Designing a minibinder against ribosomal protein bL25

This site on large ribosomal subunit protein bL25, from Campylobacter jejuni subsp. doylei, poses a mixed chemical problem: exposed nonpolar side chains lie among flexible, positively charged lysines and arginines. A 93-residue minibinder has to accommodate both. All structures and binding outcomes here are computed predictions, not experimental results.

Target sequence: MLEGIVRESIGRKAAKALKRDGYLIANIYGKGLENINAAFKVNEFIKEVRKKTTLIFDVKVGSQTLSVVVVDYQKDPVTAELKHVDLKVAQKGVISKYMVPVKITGTAIGLKNKGVLIQSKRRLKVKCAAENLPNFFELDVSKLDVGDALLVRDIVVPAGVTMIDADRVAVVGVEKAR

Starting binder: GRHYLYDEMTEEERREMIEKALEAAKIIKKDGDLTLYEIPEKKSEELGEVLFVLVRDGKIIQEAGSFAGDLLGYDPYSPEAYKKALEVFEALK

Folding the sequences together gives this model.
């Protein structure tokens, strides 16, 4: 379980000191909850996020254990290192907005016909309670030939989940190589 | 999100960034004009976790095994990601 600290000092100077010590700054929030200003060892955070198979994961901060979802982050534009992360508390029965990744399966036949695969949406916005949050959407591209695409409407949305992205938006397609 | 490179880029811009990353990439497998590259972890992180790239006739045709795995997703560096990239390669050769 990933462990973090509660920040005692807030501000630019305190944040710079933590970042020099290898910390990622975190804001933890939820409906009806007071925000928690936290920090995690950046390398431990990345290792935990990379090994998990679910969007929801547990963190220990101070005396609290919280189930959270990463909803946003910021990277340093020069070093590409994580600077900040926003963690939303996964609250049972609370309808909230989430970003769900799209997983591509299969090999598009259009790639044999001088096509290239273009994935224009890698994540989709949904509204649901935490217990209904899917870990990913899966799209099989096997039948896509040059000029074909799969749209948001082609995604099977599970019960309890509302798709926010518009039906006509393209998610993945095959275009002719130029 | 607003902090993801791919959310703010055209397909052409993404292709150019990947092409630059390929300069440091490792060739995993090659069959004629089809090549599977593995992008070094450091460069992959800069690209939003693009780890494998398929190239045919000098053109990027797919980010093979590209499992949209940044901080909001699942692990793009799992052993399964490598196997999936090879499966796509074998299907196209």
């Amino acid at each position: 379980m990933l462990e973090g600290i509660v920040r005692e000092s807030i501000g630019r100077k305190a944040a710079k000191a933590l970042k020099r010590d290898g910390y990622l700054i975190a804001n933890i929030y939820g409906k009806g909850l007071e925000n928690i200003n936290a920090a995690f060892k950046v390398n431990e955070f990345i290792k935990e996020v990379r090994k998990k198979t679910t969007l929801i994961f547990d963190v220990k901060v101070g005396s609290q254990t919280l189930s959270v979802v990463v909803v946003d982050y910021q990277k340093d534009p020069v070093t590409a290192e994580l600077k900040h992360v926003d963690l939303k508390v996964a609250q049972k029965g609370v309808i909230s907005k989430y970003m769900v990744p799209v997983k591509i399966t299969g090999t598009a036949i259009g790639l044999k016909n001088k096509g290239v695969l273009i994935q224009s949406k890698r994540r989709l916005k949904v509204k649901c309670a935490a217990e209904n949050l899917p870990n990913f959407f899966e799209l099989d591209v096997s039948k896509l030939d040059v000029g074909d695409a799969l749209l948001v409407r082609d995604i099977v949305v599970p019960a309890g989940v509302t798709m926010i992205d518009a039906d006509r938006v393209a998610v993945v397609g095959v275009e002719k190589a130029r | 999100g607003r902090h993801y490179l791919y959310d703010e880029m055209t397909e052409e811009e993404r292709r150019e960034m990947i092409e630059k990353a390929l300069e440091a990439a490792k060739i995993i497998k090659k069959d004629g004009d089809l090549t599977l590259y593995e992008i070094p972890e450091k460069k992959s992180e800069e690209l939003g976790e693009v780890l494998f790239v398929l190239v045919r006739d000098g053109k990027i045709i797919q980010e093979a095994g590209s499992f949209a795995g940044d901080l909001l997703g699942y692990d793009p560096y799992s052993p399964e990601a490598y196997k999936k990239a090879l499966e796509v390669f074998e299907a196209l050769k």

Each variant is built on and compared with the incumbent, the best design so far. Substitutions carry forward only where stated.

1. Y77W enlarges a binder loop tyrosine that rests against target Arg50. Computed binding is essentially unchanged. Tryptophan meets the same arginine in a shifted pose, so the larger ring apparently adds little.

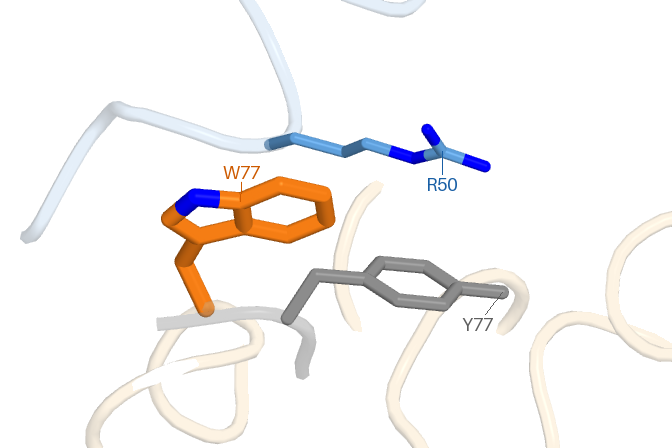
Y77W beside target Arg50, with the old side chain gray, the new one orange and target residues blue. Throughout, dashed lines are the polar contacts of just the one model drawn; the text counts only contacts that most of the models share.

2. L71P/Y77I alters two loop residues: Leu71 contacts target Val49, Tyr73 and Leu82, and Tyr77 meets target Arg50. The variant ties in silico. Proline moves to target Val70 and Arg123, while isoleucine has no lasting partner, suggesting that Tyr77's contact is dispensable.

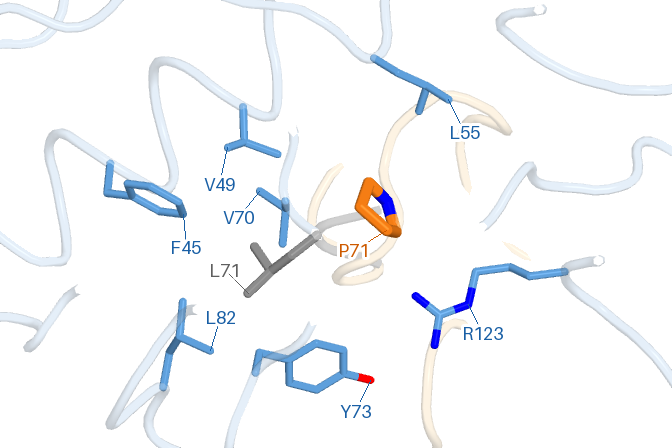
L71P with target Val49, Val70, Tyr73 and Arg123.

3. Q62N/S66P/L71P changes strand residue Gln62, which lies against target Leu111 and Leu117, loop residue Ser66, which grazes target Arg122, and Leu71 on its nonpolar patch. Computed binding goes down. Asn62 keeps both partners, but the prolines make only glancing contact. Loop stiffening or the shorter amide could be responsible.

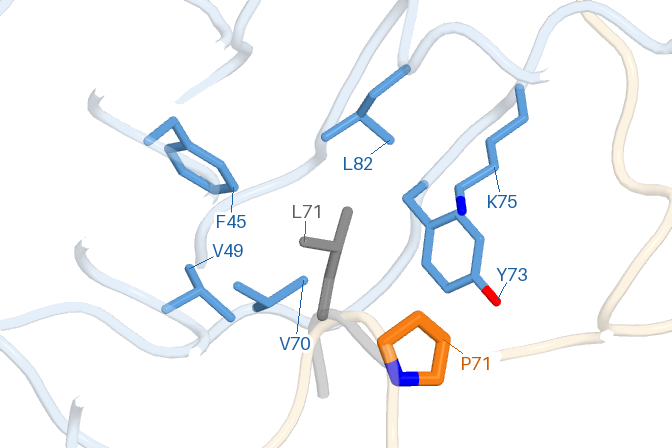
L71P with target Val49, Tyr73 and Lys75.

4. H3S/P76K replaces two loop residues, a histidine against target Tyr73 and a proline with no regular partner. The variant outperforms in silico and becomes the incumbent. Ser3 only brushes the target, and Lys76 sits near the like-charged target Arg50, so neither explains the gain directly. New contacts elsewhere, including binder Leu5 with target Tyr73, may contribute.

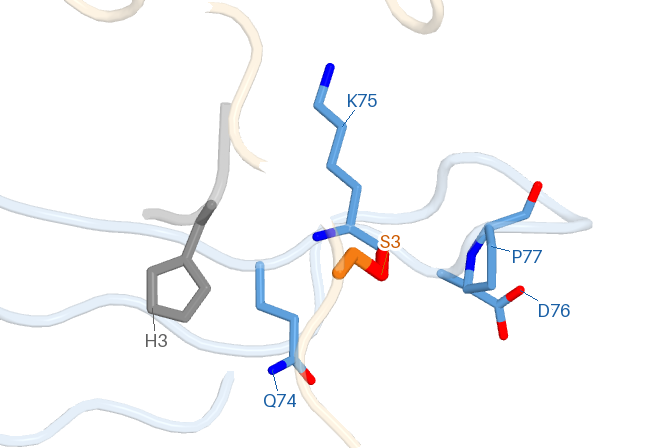
H3S near target Gln74 and Lys75, with the old binder overlaid on the new pose.

5. K59Y replaces a strand lysine that hydrogen-bonds to the backbone of target Arg178. Computed binding goes down. Tyrosine lies against target Ala177 and Arg178 without that bond, and the shifted pose also breaks binder Arg56's bond to target Leu111. Together these losses may outweigh the ring's packing.

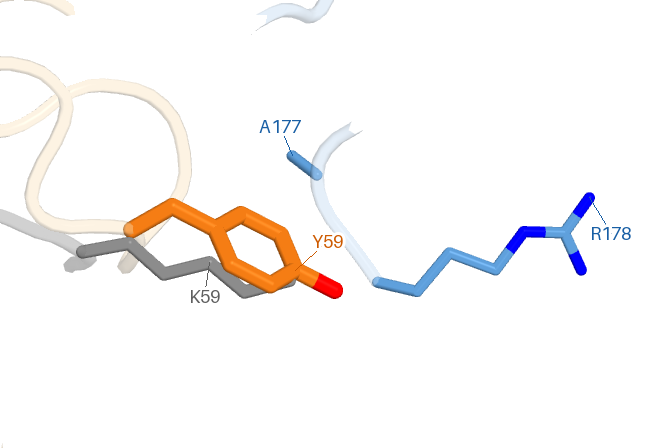
K59Y with target Ala177 and Arg178.

6. D7E/V88N changes loop residue Asp7, loosely touching target Met99, Arg122 and Arg123, and helix residue Val88, grazing target Thr107. The pair underperforms in silico. Glu7 gains a salt bridge to target Arg123 and Asn88 a hydrogen bond to target Thr107, but these may not repay the cost of shedding water.

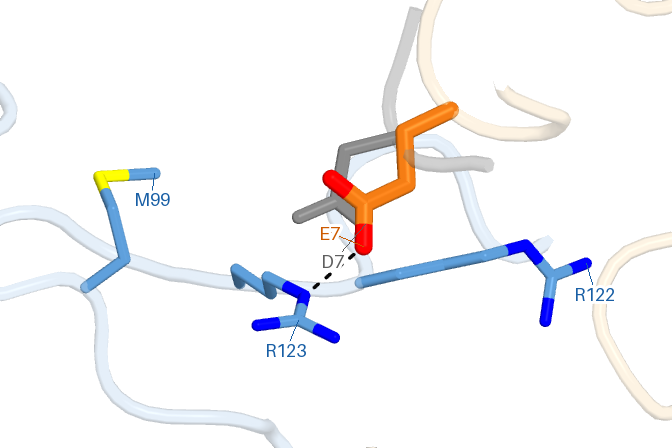
D7E with target Met99, Arg122 and Arg123.

7. K76E/A91N reverses the charge near target Arg50 and replaces a helix alanine contacting target Thr107 and Lys112. Computed binding holds level. Glu76 meets target Thr53, and Asn91 hydrogen-bonds to target Thr107. Losing binder Lys59's bond to target Arg178 may offset any benefit.

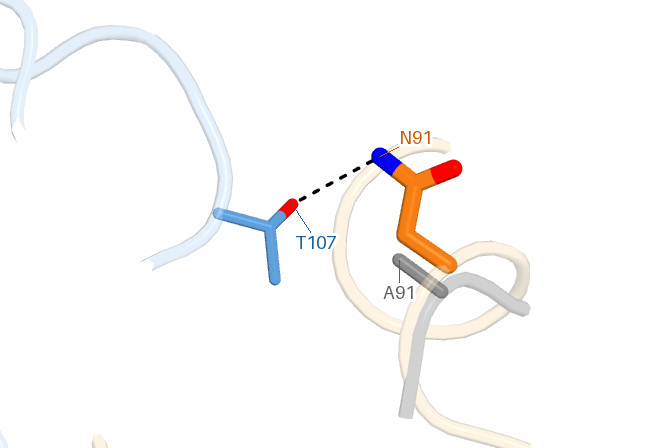
A91N beside target Thr107.

8. G69N/L71F/Y74K alters one loop, where Gly69 grazes target Pro101, Leu71 contacts target Val49, Val70 and Tyr73, and Tyr74 skims the area around target Arg50. The prediction hardly changes. Phe71 keeps leucine's partners, Lys74 reaches target Arg50 and Asn69 brushes target Arg122. The nonpolar patch seems to accept a ring.

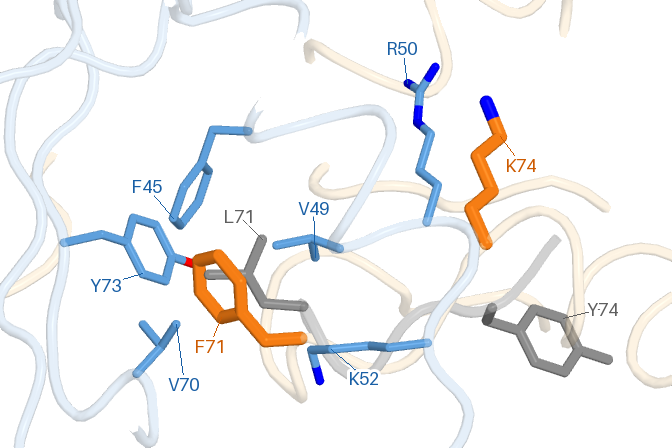
L71F/Y74K with target Val49, Arg50, Val70 and Tyr73.

9. G73P/K84N replaces a loop glycine, backbone-bonded to target Val49, and a helix lysine near target Lys103. The result is a draw in silico. Proline loses the bond and grazes target Tyr73, while Asn84 brushes target Ile104. Reduced charge repulsion may compensate.

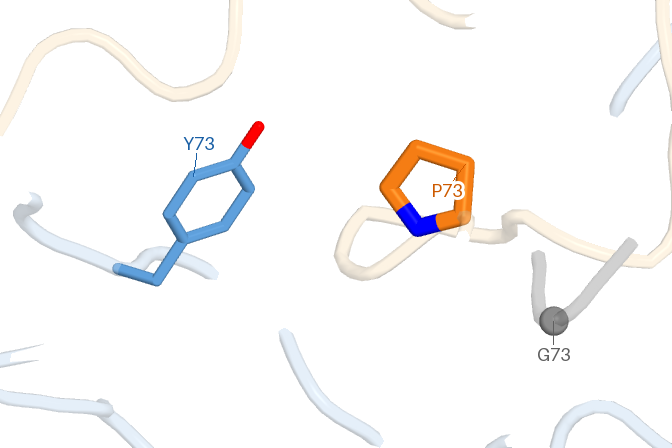
G73P near target Tyr73, with the old binder overlaid on the new pose.

10. D57N/Q62N/A91Q changes an unengaged loop aspartate, Gln62 against target Leu111 and Leu117, and Ala91 against target Thr107 and Lys112. Computed binding goes down sharply. Asn57 remains unengaged, Gln91 hydrogen-bonds to target Thr107, and Asn62 loses target Leu117. Q62N also appears in variant 3, making it a suspect, though neither variant isolates it.

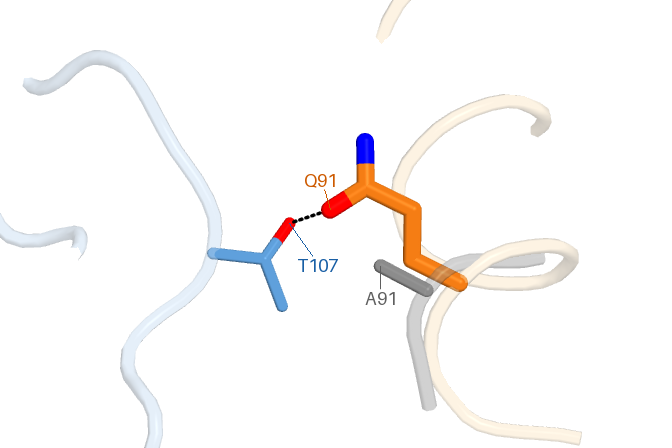
A91Q beside target Thr107.

11. K59Q/E63N/L71F changes Lys59, bonded to target Arg178, strand residue Glu63, salt-bridged to target Arg122, and Leu71 on target Val49, Val70 and Tyr73. Computed binding goes up, and all three carry forward. Gln59 keeps the backbone bond, Asn63 disengages, and Phe71 contacts target Val70, Tyr73 and Arg123. Preserving that bond while removing positive charge beside an arginine may help, but credit cannot be apportioned.

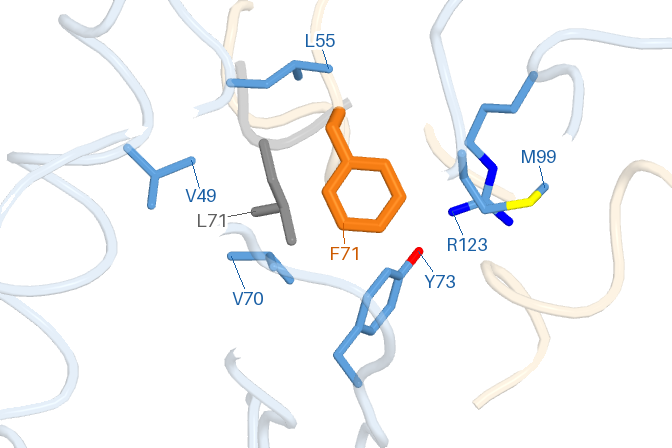
L71F with target Val49, Val70, Tyr73 and Arg123.

12. Y4F/K84Q alters a loop tyrosine against target Tyr73 and the helix lysine now skimming target Lys103 through Thr105. The variant matches the incumbent in silico. Phe4 loses contact while Gln84 bonds to the backbone of target Ile104, possibly an even trade.

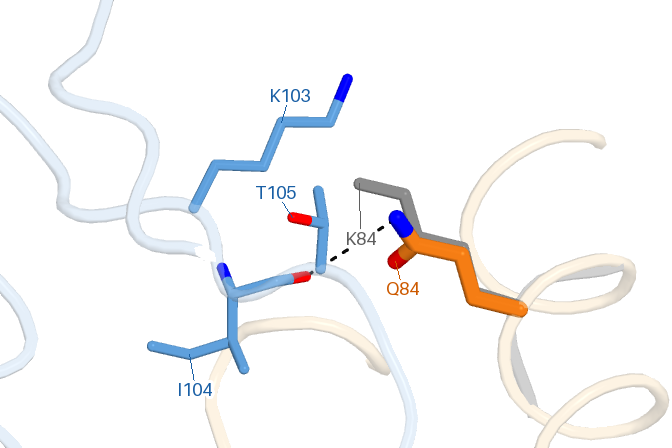
K84Q with target Lys103, Ile104 and Thr105.

13. F71W enlarges the ring lying against target Val70, Tyr73 and Arg123. Computed binding stays about the same. Tryptophan retains target Arg123 and reaches target Leu55 and Met99 through Pro101, apparently exchanging one nonpolar surface for another.

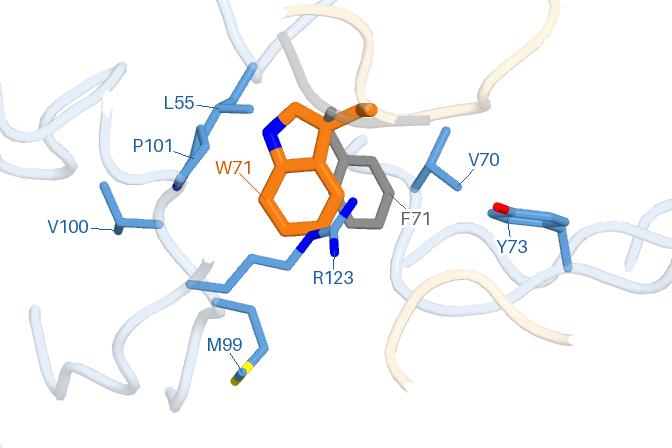
F71W with target Leu55, Val70, Tyr73, Met99 and Arg123.

14. S3E/S66G/F71L changes Ser3, grazing target Tyr73 and Lys75, Ser66, whose backbone bonds to target Gln119, and Phe71 on target Val70, Tyr73 and Arg123. No clear difference is predicted. In a shifted pose, Glu3 forms a salt bridge with target Lys88, Gly66 loses the bond, and Leu71 regains its starting partners. Gains and losses may cancel.

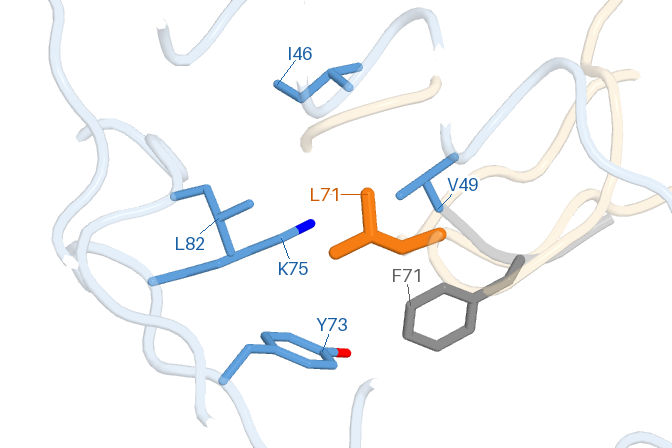
F71L near target Val49, Tyr73 and Leu82, with the old binder overlaid on the new pose.

15. S66I/Y74I/E80D replaces Ser66, bonded to target Gln119, Tyr74, against target Ile46 and Arg50, and helix residue Glu80, salt-bridged to target Lys103. Computed binding is steady. Ile66 finds target Ile104 and Thr105, and Ile74 a surface including target Thr53 and Phe136. This packing may balance the bridge lost with the shorter Asp80.

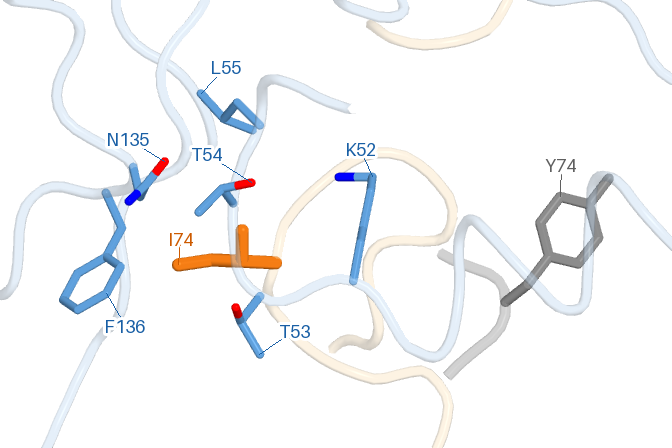
Y74I near target Thr53, Thr54 and Phe136, with the old binder overlaid on the new pose.

16. I61V trims a strand residue that touches target Val116 and pairs with the backbone of target Leu117. The two designs perform alike in silico. Valine keeps both interactions, so the extra carbon seems unnecessary.

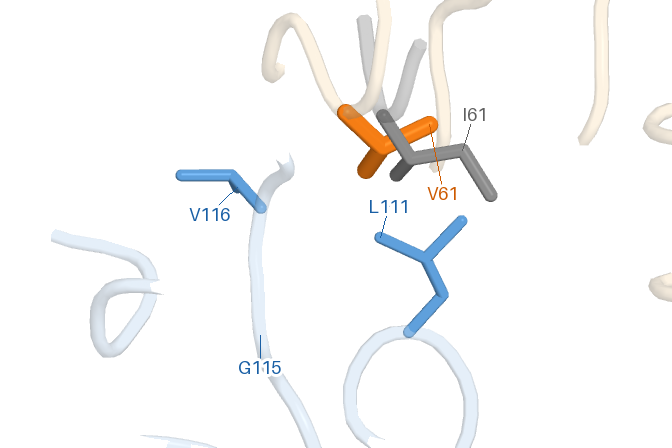
I61V with target Leu111, Gly115 and Val116.

17. G69N replaces the loop glycine that lightly touches target Pro101 and Lys103. Computed binding goes up slightly, and the substitution is kept. Asn69 has no persistent partner, but binder Tyr6 and Asp7 gain bonds to the backbones of target Gln119 and Arg123. The effect may be indirect and depend on context, since variant 8 includes G69N without a gain.

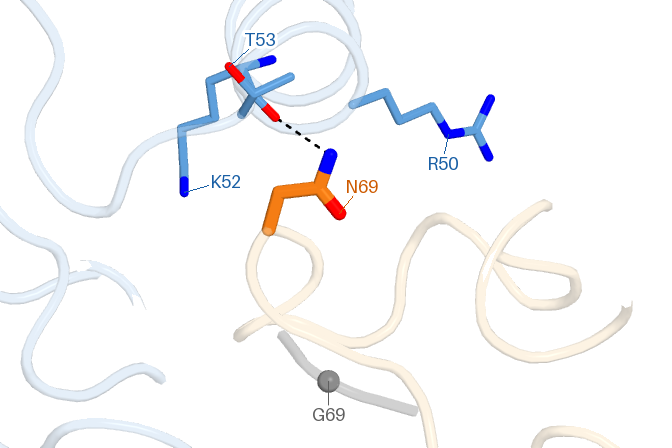
G69N with target Arg50, Lys52 and Thr53, with the old binder overlaid on the new pose.

The best design is variant 17, carrying H3S/K59Q/E63N/G69N/L71F/P76K. It far outperforms the start in silico, and its interface is predicted with moderate confidence.

Final binder: GRSYLYDEMTEEERREMIEKALEAAKIIKKDGDLTLYEIPEKKSEELGEVLFVLVRDGQIIQNAGSFANDFLGYDKYSPEAYKKALEVFEALK

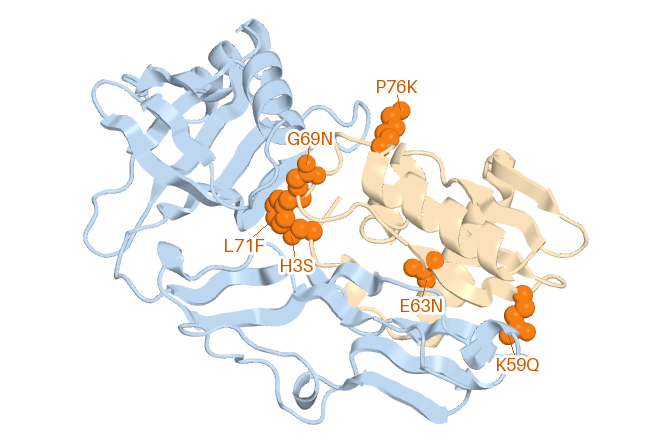
The final complex, with the target pale blue, the binder pale orange and side chains that differ from the start as orange spheres.

The predictions favor nonpolar packing combined with hydrogen bonds to the target's backbone. On the binder strand, that means isoleucine or valine at 61 pairing with target Leu117, probably glutamine at 62, and a donor such as glutamine at 59 for the backbone of target Arg178. Binder Phe71 and Leu72 cover target Val70 and Tyr73, although position 71 tolerates several nonpolar shapes. Binder Ala91 and Leu92 cover the region around target Thr107 and Leu111. Binder Tyr6, Asp7, Arg14 and Arg56 supply further bonds to the target's backbone, while Glu19, Glu45 and Glu80 pair with target Arg178, Lys75 and Lys103.

The predictions disfavor tyrosine at 59 and, less certainly, asparagine at 62. They also caution against counting on extra polar contacts or larger rings, which repeatedly appear without improving computed binding.